# Mutations in a nanobody designed against a DUF982 protein

The target is a DUF982 domain-containing protein from the Rhizobium/Agrobacterium group: MPLNDVPWTLPVRIRLQCGLERTFTGAYDALDFLENEWPLRHGKRHERAVKTCRGVLNGIIPSTVAREAFVAACLEAGMPSVLAPWKGKPKTHPARPARLVAH

The starting binder is a nanobody: QVQLQESGGGLVQAGGSLRLSCAVSGSVFSKLRIDWYRQAPGKQRELVASLSSSGITDYADSVKGRFTITRDNAKNTVYLQMNSLKPEDTAVYYCHAIERVDPLYGRRADYWGQGTQVTVSS

Here is the predicted structure of the unmutated complex.
Amino acid sequence: MPLNDVPWTLPVRIRLQCGLERTFTGAYDALDFLENEWPLRHGKRHERAVKTCRGVLNGIIPSTVAREAFVAACLEAGMPSVLAPWKGKPKTHPARPARLVAH
Amino acid sequence: QVQLQESGGGLVQAGGSLRLSCAVSGSVFSKLRIDWYRQAPGKQRELVASLSSSGITDYADSVKGRFTITRDNAKNTVYLQMNSLKPEDTAVYYCHAIERVDPLYGRRADYWGQGTQVTVSS
Repeated sequence: MPLNDVPWTLPVRIRLQCGLERTFTGAYDALDFLENEWPLRHGKRHERAVKTCRGVLNGIIPSTVAREAFVAACLEAGMPSVLAPWKGKPKTHPARPARLVAH
Repeated sequence: QVQLQESGGGLVQAGGSLRLSCAVSGSVFSKLRIDWYRQAPGKQRELVASLSSSGITDYADSVKGRFTITRDNAKNTVYLQMNSLKPEDTAVYYCHAIERVDPLYGRRADYWGQGTQVTVSS
């Protein structure tokens, strides 16, 4: 079944509980994290993030709705979003130059 | 089925460099997330570097600026370049692959290599 995995215009970087910063580019990545790597407690925002990410992949929810729901769920779990201004140009393809992204 | 074969470990002096390789066999290399983990004796296994299926890289703070994860799609191989090695980097290094089997319901399969020893002498 084809998935509607539209990349977020601005990726989300999350500081995980182990201290590593991890980048999420859309609902596919976020849903995988929400369901397979979530640290301990499933709060109300976790449930909403799962539903909205699935809705994006099914093509019935705008991608930005899932992005905001994911950020809120991560914050609820003690994983705040972080900025990565030193890179302004995220590397998405190792064989191609990264694009310049204004912060 | 995904299989991982690590190589490139060994003994190196502090300040030196090593390049680890993880050869991945399977029909969907480009869809995998590939991570490098390490485990020192008596410590928990820790995530060192991550390479998403879209090519995004992330690193643990302890190795940022010294380690670089890259991939060669033609060879189905992921590399971990380790520069400016410290004795604290001594550990068994593991390649880890994640394949999404059912993305709508979050089901995935995890695959682990057998590990390669890296020893950094002071």

The target site combines strands bearing Arg13 and Gly19 to Thr23, helices bearing Tyr28, Asp29, Leu31, Asp32, Glu35, Asn36, Arg54, Leu57 and Asn58, and loop residues Leu3, Cys18 and Glu37. Both chains are numbered sequentially, without an antibody numbering scheme.

All structures and effects come from computational prediction, and none is confirmed by experiment. Each mutant is compared with the baseline, the best design so far. The first baseline is the starting nanobody, which has no reliably predicted pose.

## 1. R33Q, S54R, Y105W

The predicted effect of R33Q (CDR1), S54R (CDR2) and Y105W (CDR3) is negative. Neither design docks convincingly, so contacts cannot explain the difference.

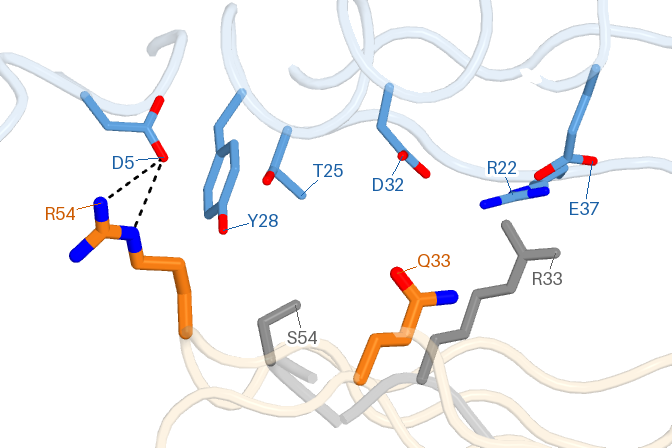
S54R and R33Q with target Arg22, Thr25, Asp32 and Glu37; old side chains are gray, new ones orange and target residues blue. These views use one predicted model apiece and draw its polar contacts as dashes; the description keeps to bonds found in a majority of the models.

## 2. P103Q, Y105R

The CDR3 pair P103Q and Y105R underperforms in silico. It replaces two rings with flexible polar side chains, but the pose remains too uncertain to interpret.

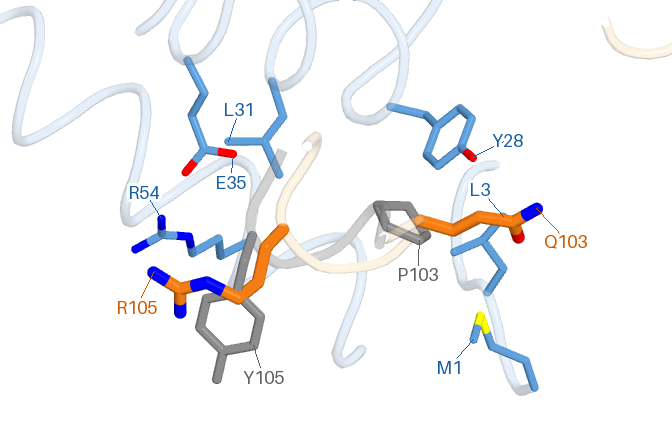
P103Q and Y105R with target Leu3, Tyr28, Glu35 and Arg54.

## 3. S52Q, G106A

S52Q (CDR2) with G106A (CDR3) is superior by the score and becomes the baseline. A defined pose emerges: Gln52 hydrogen-bonds to the target's Thr23 backbone, while Ala106 rests against target Leu31 and Glu35 and makes a backbone hydrogen bond to Asn36. Glutamine's reach and alanine's methyl group could each contribute.

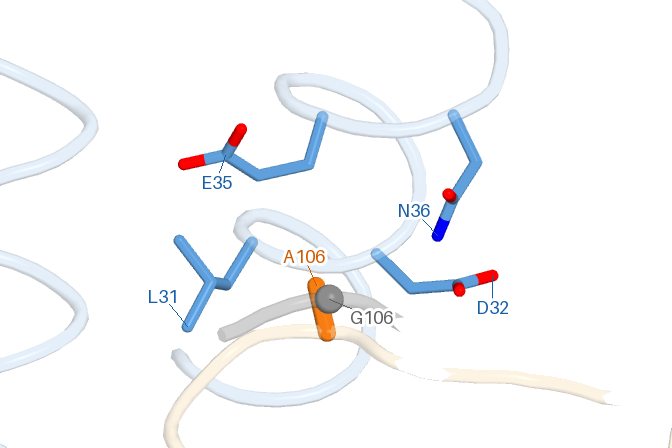
G106A with target Leu31, Asp32, Glu35 and Asn36.

## 4. P103M, A106S

P103M and A106S, both in CDR3, are expected to reduce affinity. In the baseline, Pro103 lies against target Leu3 and Tyr28, and Ala106 against Leu31. The mutant's placement becomes uncertain, perhaps because the loop loses proline's rigidity or gains a hydroxyl beside nonpolar surface.

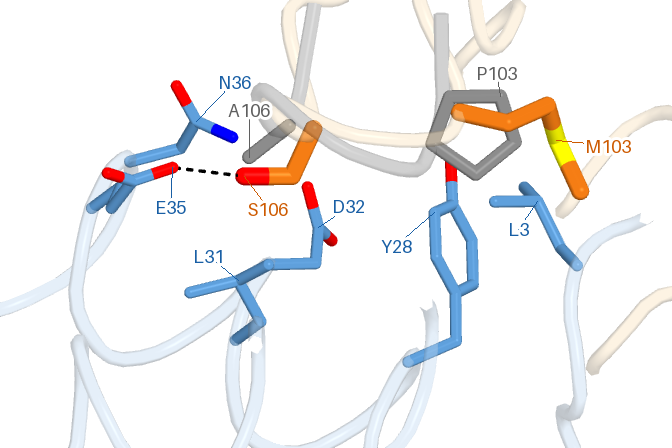
A106S and P103M with target Leu3, Tyr28, Leu31 and Glu35.

## 5. L104K, R108A

The CDR3 mutations L104K and R108A have a strongly negative predicted effect, and no reliable pose survives. Leu104 contacts target Arg54 and Asn58, and Arg108 forms salt bridges with target Asp32 and Glu37. Placing lysine near an arginine and deleting those bridges are both plausible costs.

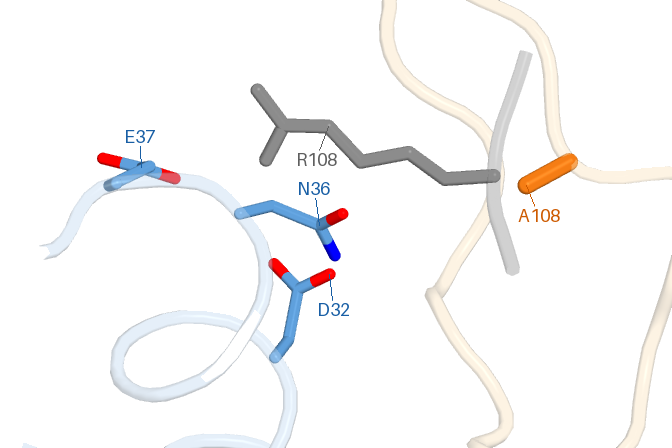
R108A, overlaid on the baseline pose, with target Asp32, Asn36 and Glu37.

## 6. Y59S

Y59S in CDR2 outperforms by a wide margin in silico and is carried forward. Both side chains only graze target Leu20, but the pose shifts. Binder Ser50 and Asp58 settle against Leu20, and binder Asp35 pairs with target Arg22, while Asp58 loses its bridge to target Arg13. The smaller residue may let the nanobody seat better on the strands.

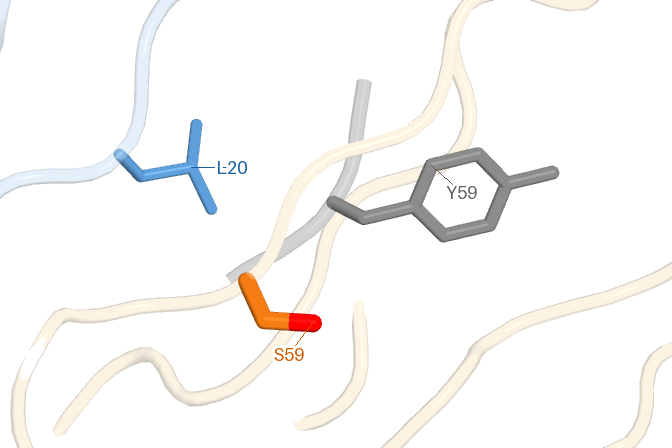
Y59S with target Leu20.

## 7. S59Y, A106G, A109G

S59Y (CDR2) with A106G and A109G (CDR3) is far inferior by the score. The pose moves, undoing the Asp35 bridge to target Arg22 and the Ser50 contact with target Leu20. Ala106 lies against target Tyr28, Leu31 and Asp32, whereas glycine only brushes Glu35 and Asn36. Position 109 makes no lasting contact. Restored bulk at 59 and a looser CDR3 may both hurt.

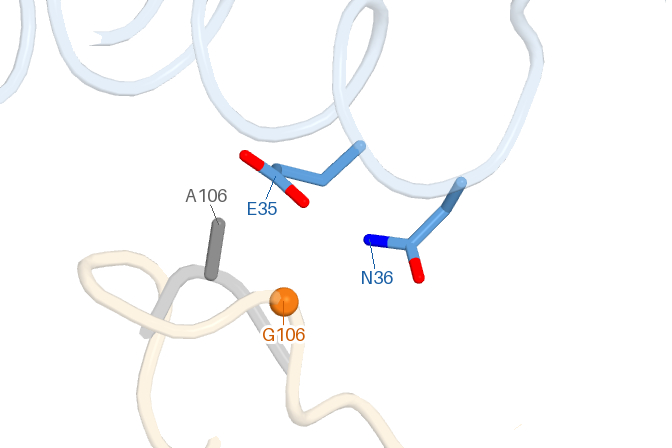
A106G with target Glu35 and Asn36, the baseline overlaid on the mutant pose.

## 8. D35W, R108Y

D35W (CDR1) and R108Y (CDR3) are expected to reduce affinity sharply, and the model no longer places the binder reliably. Neutral aromatics cannot reproduce the salt bridges from Asp35 to target Arg22 or from Arg108 to target Asp32 and Glu37, which probably explains the loss.

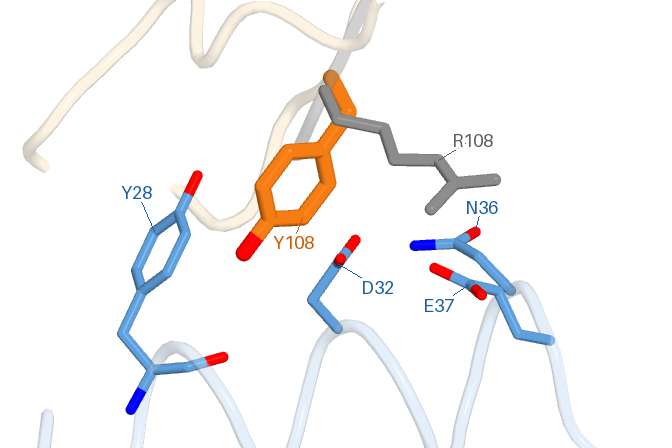
R108Y, overlaid on the baseline pose, with target Asp32, Asn36 and Glu37.

## 9. V28T, R100I

The predicted effect of V28T (CDR1) and R100I (CDR3) is positive, and both enter the baseline. Position 28 makes no sustained contact. Arg100 bridges to target Asp5 and Asp29; isoleucine instead fits against Tyr28, Asp29 and Asp32, with a backbone hydrogen bond to Tyr28. Binder Pro103 gains contacts with target Tyr28, Leu31 and Asp32 as Ala106 leaves the first two. Close packing may outweigh the lost charge pairs, although neither mutation is tested alone.

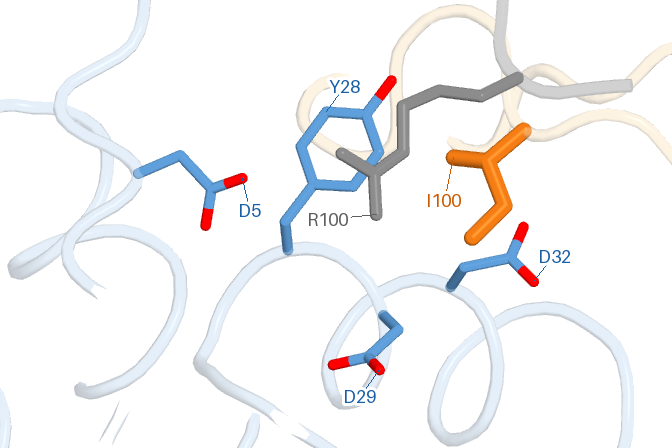
R100I with target Asp5, Tyr28, Asp29 and Asp32.

## 10. I100Y

I100Y in CDR3 underperforms heavily in silico. Tyrosine hydrogen-bonds to target Asp32 but loses the Asp29 contact and the backbone bond to Tyr28. Binder Pro103 leaves target Leu31 and Asp32, and Leu104 leaves target Leu3, suggesting that the large ring displaces the loop.

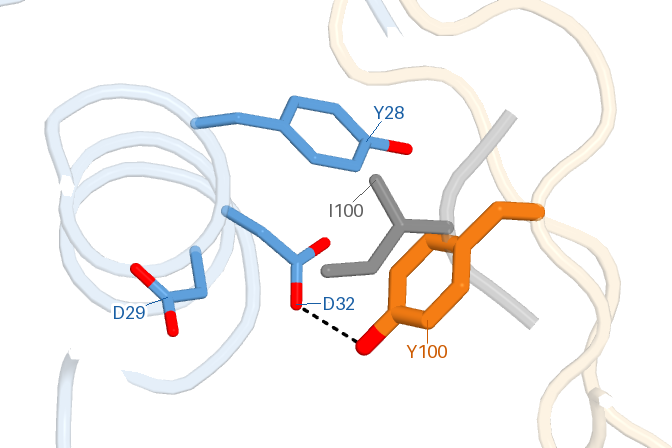
I100Y with target Tyr28, Asp29 and Asp32.

## 11. S30D, K31I, V101I

S30D and K31I (CDR1) with V101I (CDR3) give a mutant that is inferior by the score. Asp30 gains a backbone hydrogen bond to target Lys91, position 31 has no persistent partner, and Ile101 skims target Tyr28 and Arg99. Framework Asp61 loses contact with target Gly19. These small changes do not clearly explain the result.

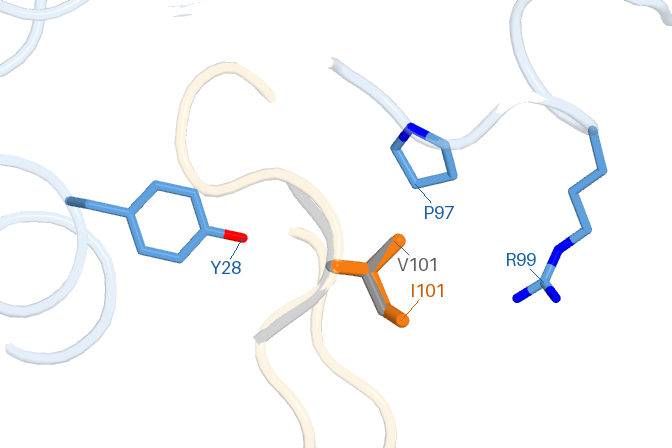
V101I with target Tyr28, Pro97 and Arg99, the baseline overlaid on the mutant pose.

## 12. S59K

S59K in CDR2 has a strongly negative predicted effect. Lysine itself hardly meets target Leu20, but the pose shifts, separating binder Ser50 from Leu20 and binder Arg33 from target Arg22. Together with the tyrosine result, this suggests that position 59 needs to be small.

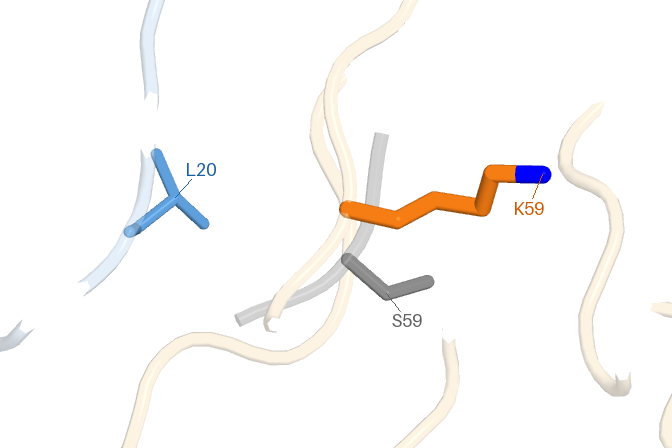
S59K with target Leu20.

## 13. S30D, K31I

The CDR1 pair S30D and K31I is expected to reduce affinity substantially. The pose becomes unreliable although neither original residue steadily touches the target, so contacts offer no explanation. Mutant 11 differs only by V101I and fares less poorly, implying that Ile101 helps in this background.

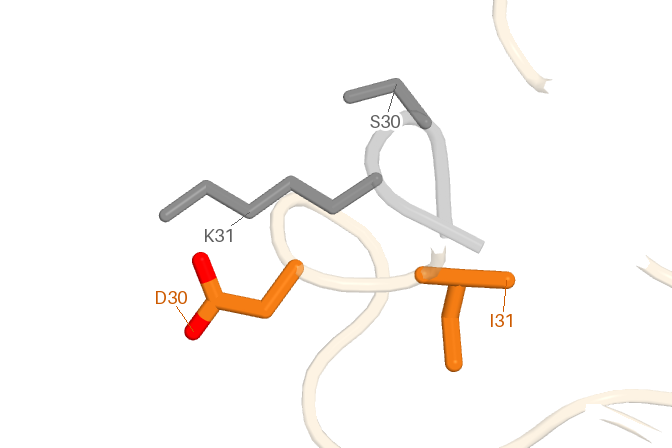
S30D and K31I, overlaid on the baseline pose, with no target residue close enough to draw.

## 14. S59Y, I100R

The double reversion S59Y (CDR2) and I100R (CDR3) is much inferior by the score. Arg100 regains its bridge to target Asp29 but lacks isoleucine's contact with Asp32. The pose shifts, and binder Ser50 and Asp58 leave target Leu20. This resembles the other mutants with a large residue at 59, so arginine's share of the loss is unclear.

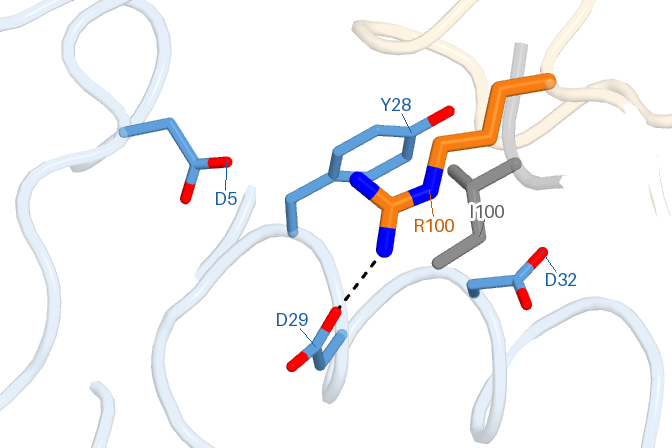
I100R with target Asp5, Tyr28, Asp29 and Asp32.

## 15. D102S, A106P

In CDR3, D102S with A106P underperforms markedly in silico. Asp102 only grazes target Leu3, while serine gains a backbone hydrogen bond to target Tyr28. Pro106 lies against Leu3 and Tyr28, giving up alanine's backbone bond to target Glu35, and binder Pro103 loses Tyr28 and Leu31. Proline's constrained backbone and missing amide hydrogen may rearrange the loop.

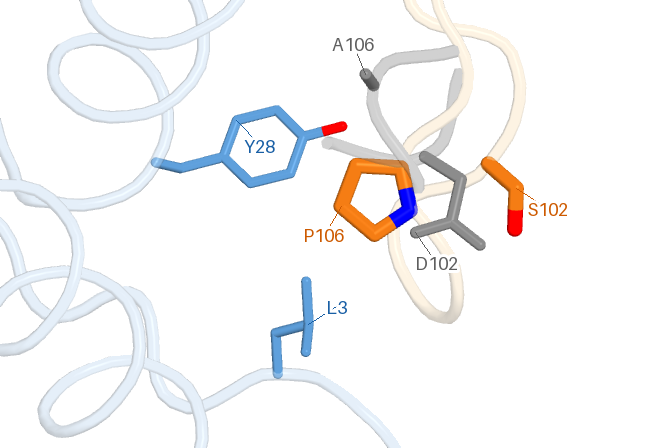
A106P and D102S with target Leu3 and Tyr28, the baseline overlaid on the mutant pose.

## 16. L104N

The predicted effect of L104N in CDR3 is large and negative. Leucine nestles among target Leu3, Arg54, Leu57 and Asn58, whereas asparagine makes only glancing contact with the target's N terminus. Binder Ile100 and Pro103 also lose contacts. Leu104 thus appears to be a hydrophobic anchor for the loop.

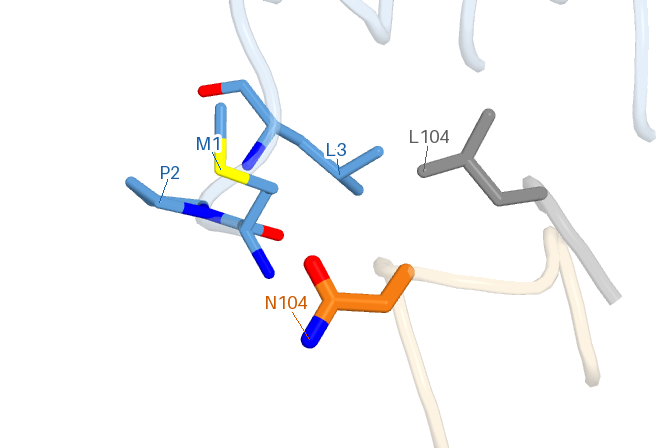
L104N with target Met1, Pro2 and Leu3, the baseline overlaid on the mutant pose.

## 17. S30D, I98V, V101I

S30D (CDR1) with I98V and V101I (CDR3) is expected to enhance affinity, and all three are kept. Asp30 has no steady partner, Val98 gains a faint contact with target Asp32, and Ile101, like valine, skims target Tyr28. Contacts do not account for the gain. Relative to mutant 11, retaining Lys31, adding Val98, or both could be responsible.

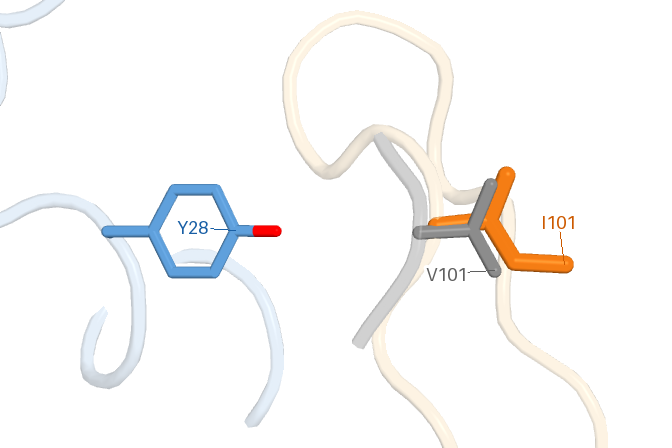
V101I with target Tyr28.

## The final design and what the target favors

Mutant 17 is the best design overall, far superior to the start by the score and with a confidently predicted interface. It carries V28T, S30D, S52Q, Y59S, I98V, R100I, V101I and G106A.

Its sequence is: QVQLQESGGGLVQAGGSLRLSCAVSGSTFDKLRIDWYRQAPGKQRELVASLQSSGITDSADSVKGRFTITRDNAKNTVYLQMNSLKPEDTAVYYCHAVEIIDPLYARRADYWGQGTQVTVSS

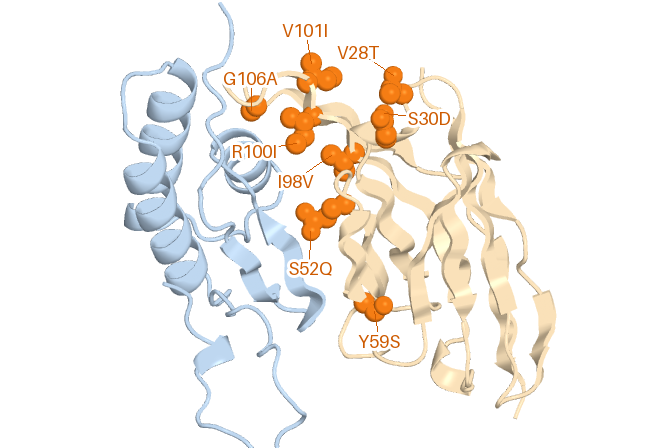
The final complex, with the target pale blue, the binder pale orange and side chains that differ from the start as orange spheres.

On the target's helices, the predictions favor compact nonpolar CDR3 residues: Ile100 and Pro103 against target Tyr28 and Asp32, Leu104 between target Leu3 and Leu57, and Ala106 with its backbone bonded to target Glu35. Positive charge suits the acidic edge, where binder Arg108 pairs with target Asp32 and Glu37, and binder Arg33 with Glu37.

Along the strands, the models favor polar partners for the target's backbone, with Gln52 bonding to Thr23, Asp58 to Glu21 and framework Asp61 to loop residue Cys18. Asp58 also bridges to target Arg13. Binder Leu47 and Ser50 cover target Leu20, an arrangement that appears to benefit from a small residue at 59.

Single mutations argue most directly against tyrosine or lysine at 59, tyrosine at 100 and asparagine at 104. Less certainly, because they occur only in combinations, the predictions disfavor replacing Lys31, Asp35, Pro103, Ala106 or Arg108.